# Designing a minibinder against a YceI family protein

A tryptophan on a loop is the most distinctive residue of this site on the target, a YceI family protein. The starting design, a helical minibinder of 69 residues, gathers side chains around it and also reaches phenylalanines on other target loops.

Target sequence: MEQFRSFDQLRTNQLIIIRNGFFRPSFELSDGQFSYGKLSYGNIWKTTMILESAQKTWVIKRKAFFSRTLLIKDTYDIELGEVTPEILTRKVKLSMNNGFDAIYAYKKLFTRTFSLTSDQYGDILSVKTAMWGFKKPFEVSVDLDKLKTIPDMPLLVLLGVNLILIKQAQAAAAAGS

Starting binder sequence: MDKEELARLSAAERRRLFLAAYARMKAMARRYGISREEFRKGVDELRDSALEDMPQDRETIDAMIRELQ

Backbone model:
Amino acid sequence: MEQFRSFDQLRTNQLIIIRNGFFRPSFELSDGQFSYGKLSYGNIWKTTMILESAQKTWVIKRKAFFSRTLLIKDTYDIELGEVTPEILTRKVKLSMNNGFDAIYAYKKLFTRTFSLTSDQYGDILSVKTAMWGFKKPFEVSVDLDKLKTIPDMPLLVLLGVNLILIKQAQAAAAAGS
Amino acid sequence: MDKEELARLSAAERRRLFLAAYARMKAMARRYGISREEFRKGVDELRDSALEDMPQDRETIDAMIRELQ
């Protein structure tokens, strides 16, 4: 049983994502000493993404095979929210059933930083793709003051990582053709 | 996705899943320069998983691997 530290115990605003495995990867959210969560896959096809934290586990699936919309579900298959990428931009809209709405986006033309922002809370977190990282492919910044007010911050971090990984896979498929 | 969900997909959709998985492995191998032997082991693992999850597509999977190599 993997043990994750709660974000309530987080004392730094900088975290890293550690890749474990090559062809069957998992991605651990860490401060360098403790693990706060993990992104993994339910199958080798990566049609089911599993996001784990100290208190909760989420399951991410496409709404339908051809849909760009992802559903966020709990472990009882109850829908908690939706994620909808824009067609002509790199923006991704997040809509949670509890009323939390936010946008993941690259805010600058040539940035490697994917940021989550909401009208209610402003800048919440960012995930930066590392230039030279196989083992540590992403760096994460979170707003520690907002951890107390925004529920399920580990979900929001790991979902951001998942979205970047999906975009990288799409780019790889296009380049390989 | 379990066998039941995969069975509800068309053969074309299952083929697309396999090709996407292969493309991801190939892109990672190119980006990080893994050996031809390590890549072959990854393709073998992908093939084994595909045959376990989609046994009805055995001939198509084997044909795709031959064509892609």
């Amino acid at each position: 049983m993997e043990q994750f530290r709660s974000f309530d115990q987080l004392r730094t605003n900088q975290l890293i994502i550690i890749r474990n495995g090559f062809f069957r990867p998992s991605f651990e959210l860490s401060d360098g000493q403790f693990s706060y969560g993990k992104l993994s896959y339910g199958n080798i096809w990566k049609t089911t993404m599993i996001l784990e934290s100290a208190q909760k586990t989420w399951v991410i699936k496409r709404k339908a095979f051809f849909s760009r919309t992802l559903l966020i579900k709990d472990t009882y298959d109850i829908e908690l929210g939706e994620v909808t990428p824009e067609i002509l931009t790199r923006k991704v809209k997040l809509s949670m059933n509890n009323g939390f709405d936010a946008i993941y986006a690259y805010k600058k033309l040539f940035t490697r930083t994917f940021s989550l922002t909401s009208d209610q809370y402003g800048d919440i977190l960012s995930v930066k793709t590392a230039m030279w990282g196989f083992k540590k492919p992403f760096e994460v910044s979170v707003d520690l003051d907002k951890l107390k007010t925004i529920p399920d911050m580990p979900l929001l971090v790991l979902l951001g990582v998942n979205l970047i990984l999906i975009k990288q896979a799409q780019a790889a498929a296009a380049a390989g053709s | 996705m379990d066998k039941e969900e995969l069975a509800r997909l068309s053969a074309a959709e299952r083929r697309r899943l396999f090709l996407a998985a292969y493309a991801r492995m190939k892109a990672m191998a190119r980006r990080y320069g893994i050996s031809r032997e390590e890549f072959r082991k990854g393709v073998d693992e992908l093939r084994d998983s595909a045959l376990e999850d989609m046994p009805q597509d055995r001939e198509t999977i084997d044909a795709m691997i031959r064509e892609l190599q």

All structures and outcomes here are computed rather than measured, with each effect judged by comparing how a model rates the predicted interfaces. Each step mutates the best design so far and is compared with it, and only advantageous steps carry forward.

## Helices 2 and 3 and the target's W45 loop

Step 1. What happens when E13W and L17I are made in binder helix 2?

Prediction: The pair is predicted to be severely damaging. Binder E13 originally rests against target F65 and F66, and binder L17 against target W45 and F65. The variant cannot be placed reliably. A bulky indole or a branch near the backbone may fit poorly among these rings, but neither is tested alone.

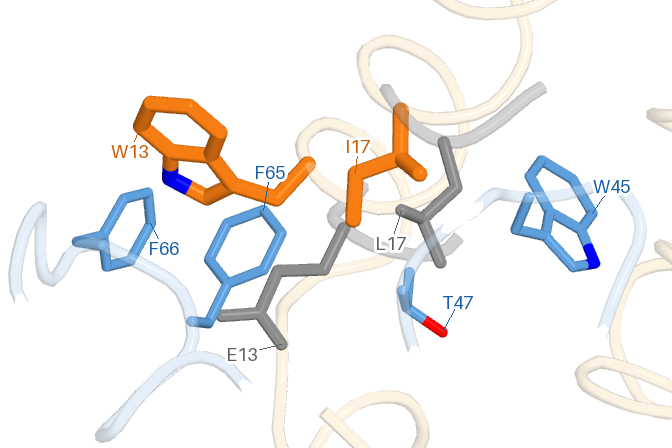
Binder L17I and E13W, with old side chains gray, new ones orange, and target W45, T47, F65 and F66 blue. In every panel, a dashed line is a polar contact in that particular model; the text goes by what most predictions agree on, which may be fewer bonds.

Step 2. How do E38S and E45F in helix 3 affect the design?

Prediction: Together they are predicted to be highly damaging. Binder E38 only grazes target F23, whereas binder E45 forms a salt bridge with target R24. Phenylalanine cannot replace that charge pairing, a possible cause, although there is no dependable structure to inspect.

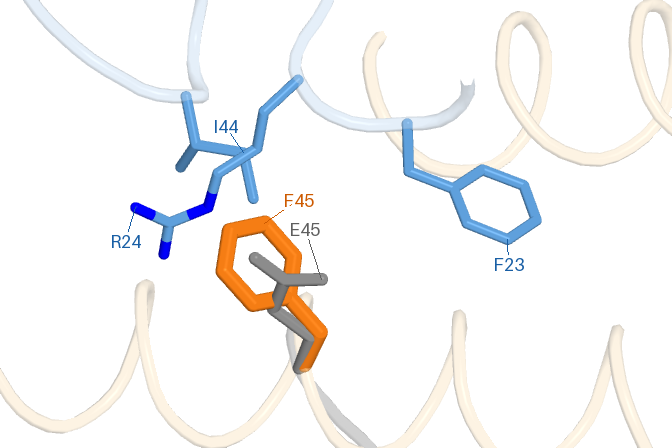
Binder E45F overlaid on the earlier pose, near target F23, R24 and I44.

Step 3. What follows from E38F in helix 3 with M54Y in the loop after it?

Prediction: This combination is predicted to be advantageous, and both mutations are kept. Binder residue 38 goes from grazing target F23 to packing against target F22, while binder Y54 retains methionine's contact with target W45. Aromatic side chains plausibly suit these aromatic partners, though the credit cannot be divided. Among other shifts, binder L6 gains target N43 and W45, and binder E5 loses its salt bridge to target K61.

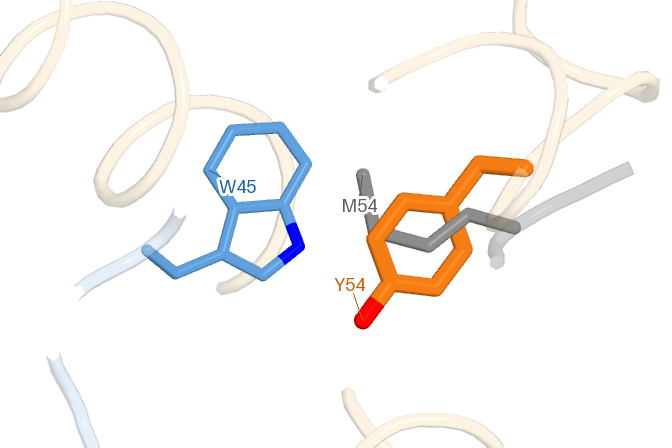
Binder M54Y beside target W45.

Step 4. What do G42I and L46V do in helix 3?

Prediction: They are predicted to be strongly damaging. Beforehand, binder L46 leans on target F23, which binder G42 scarcely reaches. No convincing complex emerges afterwards. Both replacements branch at the beta carbon, which could strain the helix or alter its fit.

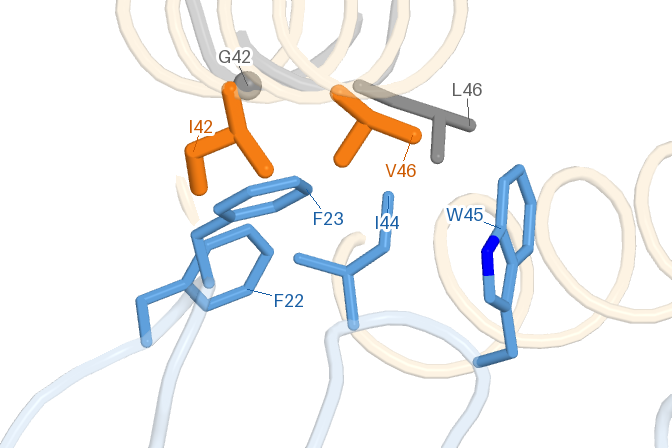
Binder L46V and G42I overlaid on the earlier pose, with target F22, F23, I44 and W45.

Step 5. How does the design respond to R24M and A27I in helix 2?

Prediction: The effect is predicted to be severely damaging. Binder R24 hydrogen-bonds to the backbone of target W45 and lies against target A169 and K46, despite the lysine's like charge. Binder A27 touches target A172. The variant's placement is uncertain, but methionine cannot donate that hydrogen bond, and isoleucine may crowd the target helix.

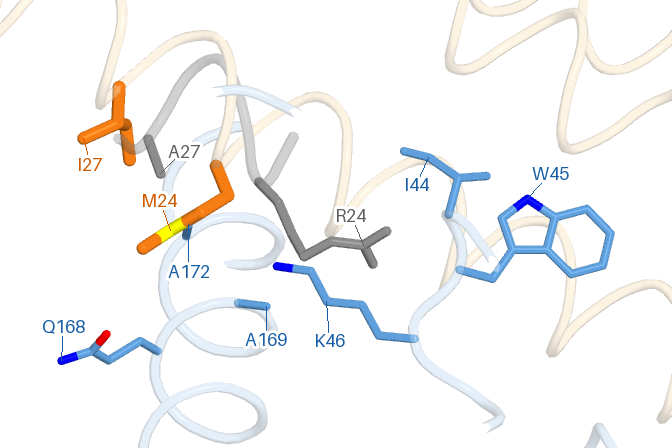
Binder R24M and A27I near target W45, K46, A169 and A172.

Step 6. What about R24I in helix 2 with S49W in helix 3?

Prediction: These mutations are predicted to be very damaging. They remove binder R24's bond to the target W45 backbone and replace binder S49, which hydrogen-bonds to target R24 and touches target I44. With no trustworthy pose, lost polar contacts and excess bulk both remain possible causes.

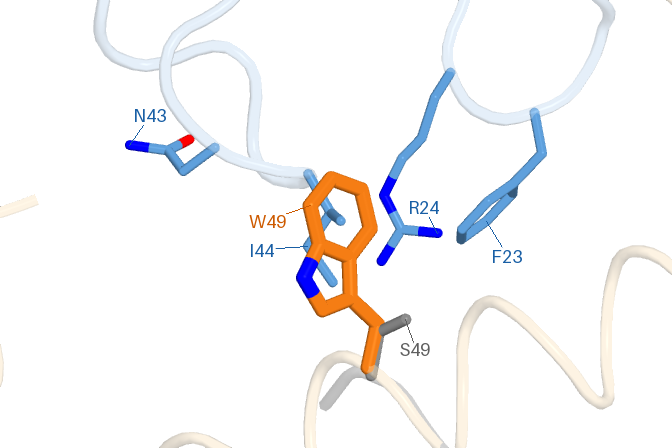
Binder S49W overlaid on the earlier pose, with target F23, R24, N43 and I44.

Step 7. What is the effect of Y54R in the loop after helix 3?

Prediction: Y54R is predicted to be damaging. Tyrosine lies against target W45, whereas arginine finds no lasting partner. Although contacts also shift elsewhere, this single mutation suggests that the indole is better served by an uncharged packing surface than by a flexible, charged chain.

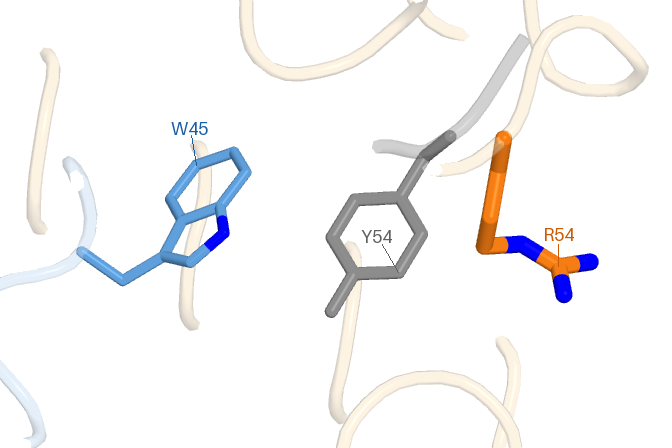
Binder Y54R beside target W45.

## The target's phenylalanine loops

Step 8. How does E13M in helix 2 fare?

Prediction: E13M is predicted to be advantageous and joins the best design so far. By now the glutamate touches only target F65, while methionine reaches both F65 and F66. A flexible, nonpolar chain probably covers these rings better than a carboxylate. The accompanying shifts elsewhere match those in step 7, so they are unlikely to explain the gain.

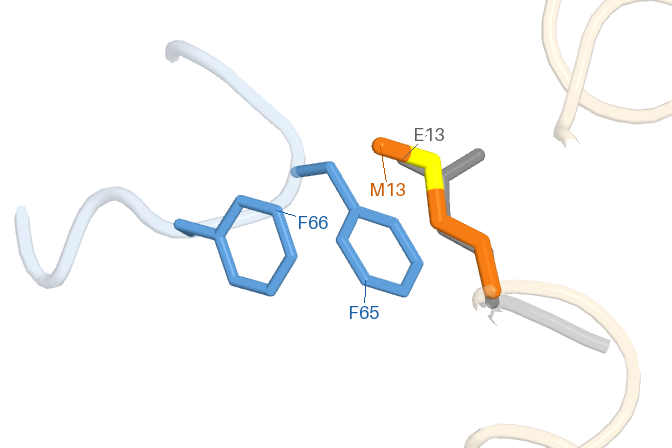
Binder E13M beside target F65 and F66.

Step 9. What happens with A23L and M28V in helix 2?

Prediction: In this background, the pair is predicted to be highly damaging. Binder A23 lightly brushes target A173, and binder M28 contacts target R19, F22 and F134. The variant has no reliable placement, and the old contacts alone do not explain the result.

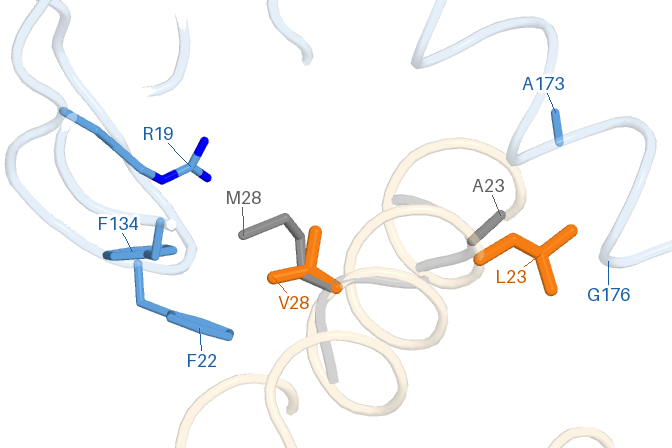
Binder M28V and A23L overlaid on the earlier pose, with target R19, F22, F134, A173 and G176.

Step 10. What do A29I and Y32L do farther along helix 2?

Prediction: They are predicted to be strongly damaging. Binder I29 packs against target F22, which alanine only grazed, but binder L32 keeps only target F134, where tyrosine also reached F22. Binder R24 loses its packing with target K46, and binder I34 with target F23. Losing the broad ring may matter, as may crowding by isoleucine.

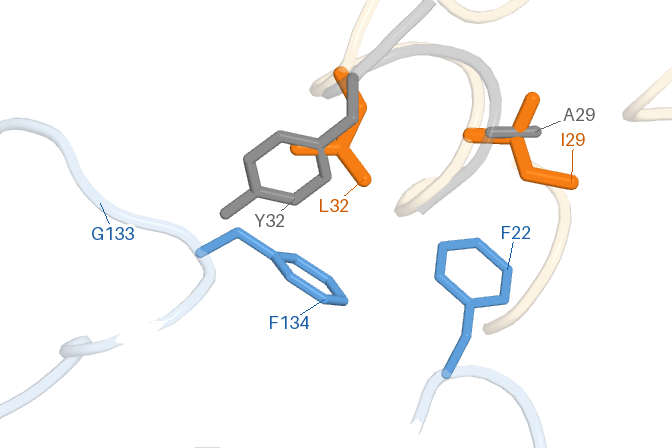
Binder Y32L and A29I with target F22, G133 and F134.

Step 11. How do R24Q and Y32I change the same helix's fit?

Prediction: This step is predicted to be damaging. Binder Q24 still touches target A169 but loses arginine's packing with target K46 and its bond to the W45 backbone. Binder I32 retains tyrosine's partners, target F22 and F134. That points tentatively to position 24, without isolating it.

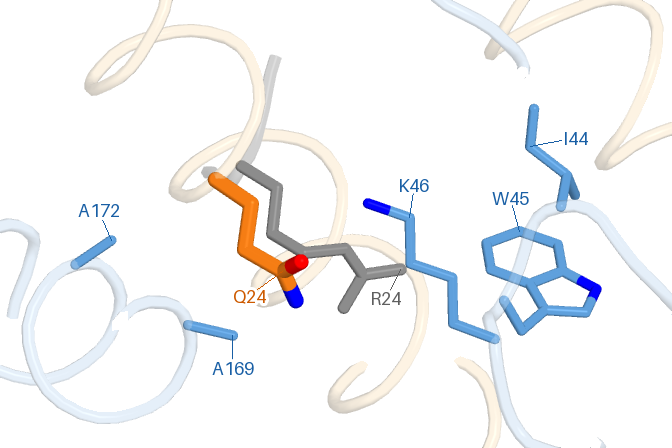
Binder R24Q near target W45, K46 and A169.

Step 12. What results from M13I and M25W, both in helix 2?

Prediction: The combination is predicted to be severely damaging. Binder M13 covers target F65 and F66, and binder M25 meets target F23. The new side chains cannot be located with confidence. Stiffer isoleucine or larger tryptophan may adapt to these rings less readily than methionine.

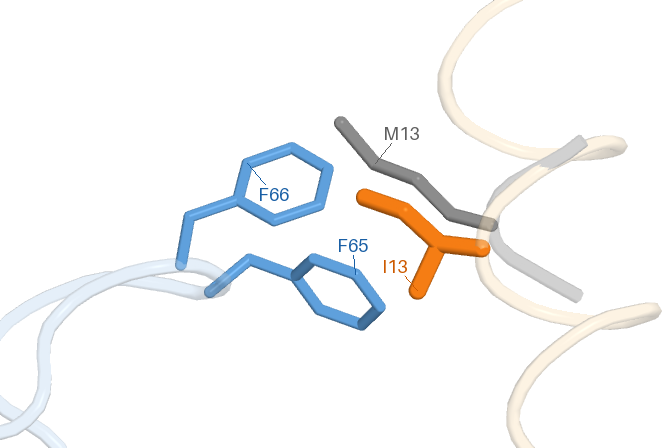
Binder M13I overlaid on the earlier pose, beside target F65 and F66.

## Around target W45 and out to the rim

Step 13. What does D53E do in helix 3?

Prediction: D53E is predicted to be damaging. Both aspartate and glutamate hydrogen-bond to target W45, so the contacts do not explain the difference. The longer chain may be more costly to hold in place.

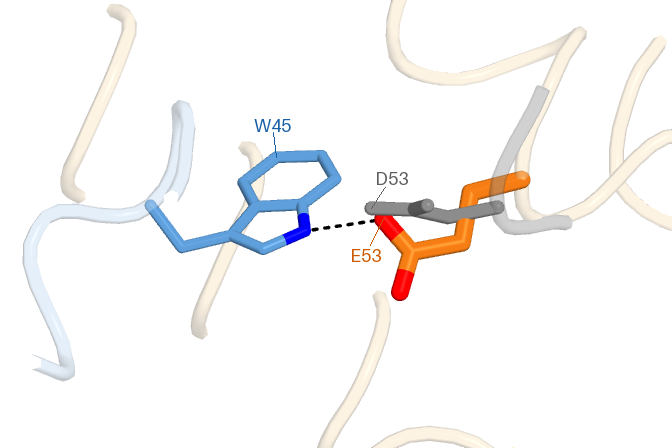
Binder D53E beside target W45.

Step 14. What follows from M28V in helix 2 with T60S in helix 4?

Prediction: The pair is predicted to be advantageous and is carried forward. Binder V28 keeps target F22 and F134 but gives up target R19, while neither residue at binder position 60 makes a lasting target contact. Nearby packing rearranges, with binder M25 gaining target F22 and binder Y32 losing it. Compact valine may suit these rings, but an indirect effect of T60S is also possible.

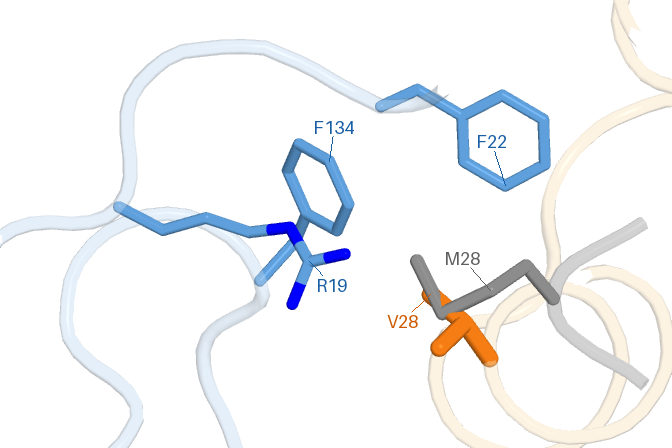
Binder M28V with target R19, F22 and F134.

Step 15. How does the design respond to M1S at its N-terminus and A23L in helix 2?

Prediction: Together they are predicted to be advantageous, and both stay. Binder S1 gives up methionine's contacts with target T47, T48 and F65, while binder D2 gains hydrogen bonds to target N43 and T48 and a salt bridge to target K61. Binder L23 reaches target G176, where alanine only skimmed target A172 and A173. Either region could supply the gain. The mutations of step 9 are now both present, alongside S1 and S60, so their effect appears to depend on context.

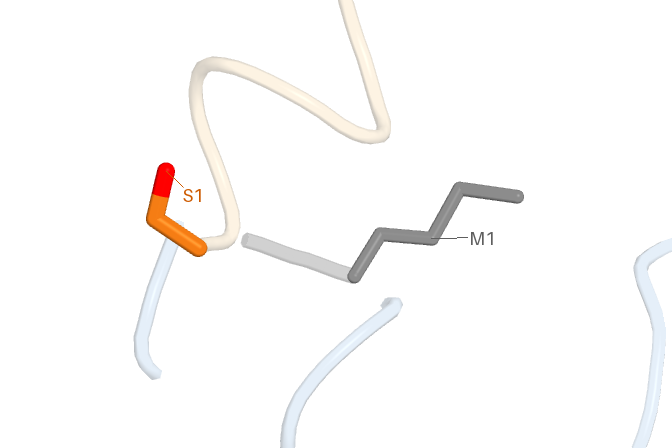
Binder M1S, with the old binder overlaid on the new pose and no target residue near enough to draw.

Step 16. What happens with F18W in helix 2 and S49V in helix 3?

Prediction: The change is predicted to be very damaging. Binder F18 rests on target W45, while binder S49 touches target F23 and I44 and hydrogen-bonds to target R24. No dependable pose results. Valine lacks the hydroxyl for that bond, and tryptophan may overfill the space beside target W45.

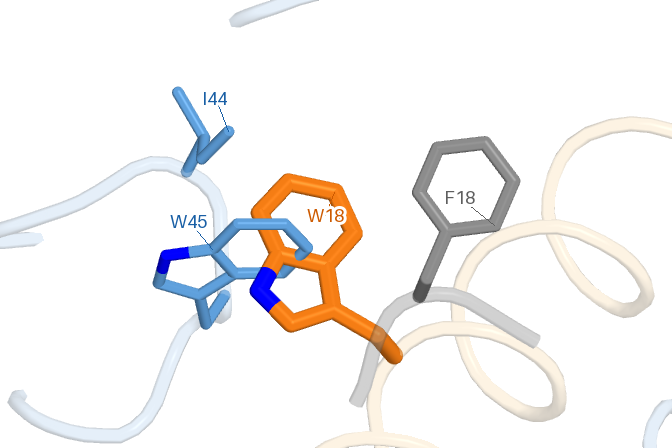
Binder F18W overlaid on the earlier pose, with target I44 and W45.

Step 17. What do R16S and Y32R do in helix 2?

Prediction: They are predicted to be strongly damaging. Binder S16 loses arginine's contact with target F66. Binder R32 leaves tyrosine's partners, target G133 and F134, to touch target M131 and hydrogen-bond to the A130 and M131 backbone. The binder sits differently overall, so these new bonds probably belong to a less favorable arrangement.

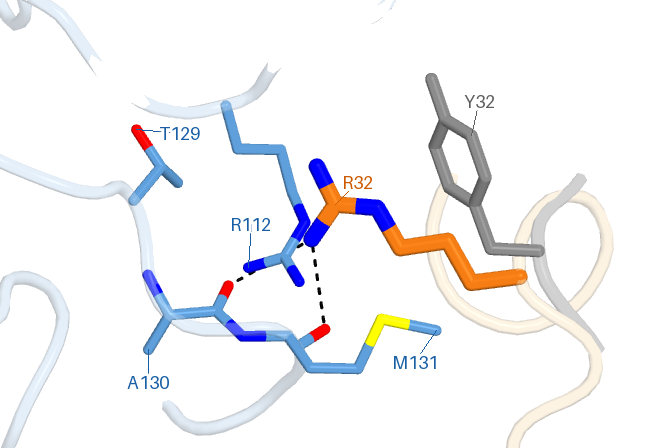
Binder Y32R, with the old binder overlaid on the new pose, near target R112, T129, A130 and M131.

## The whole interface

The best design overall comes from step 15 and is predicted to be far better than the start, with a confidently modelled interface. It carries M1S, E13M, A23L, M28V, E38F, M54Y and T60S.

Final binder sequence: SDKEELARLSAAMRRRLFLAAYLRMKAVARRYGISREFFRKGVDELRDSALEDYPQDRESIDAMIRELQ

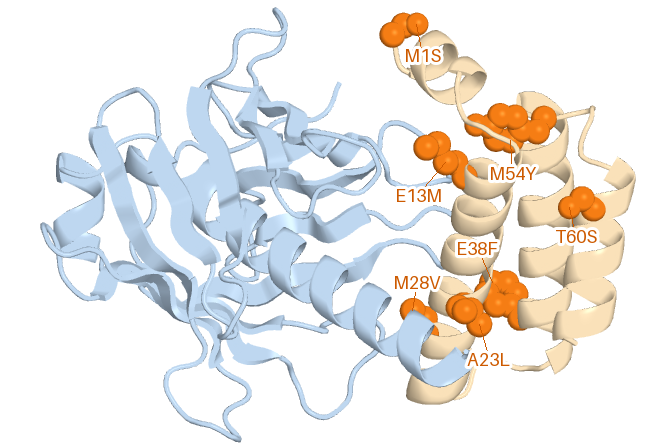
The final complex, with the target pale blue, the binder pale orange and side chains that differ from the start as orange spheres.

The predictions favor a largely nonpolar cradle for target W45, built from binder L6, L17, F18, A21, A50 and Y54. They also favor covering the target's phenylalanines: flexible binder M13 on target F65 and F66, binder M25, V28 and F38 on target F22, binder L46 on target F23, and binder V28 and Y32 on target F134.

Around this packing, the preferred design keeps specific polar groups. Binder R24 bonds to the backbone of target W45, short binder D53 also bonds to that tryptophan, and small binder S49 bonds to target R24. At the rim, acidic binder D2 and E5 pair with target K61.

The predictions argue against arginine at binder position 54 and a longer acid at 53. With less certainty, because the mutations come in pairs, they also discourage replacing binder R24, Y32 or S49, and introducing tryptophan at binder positions 13, 18 or 25.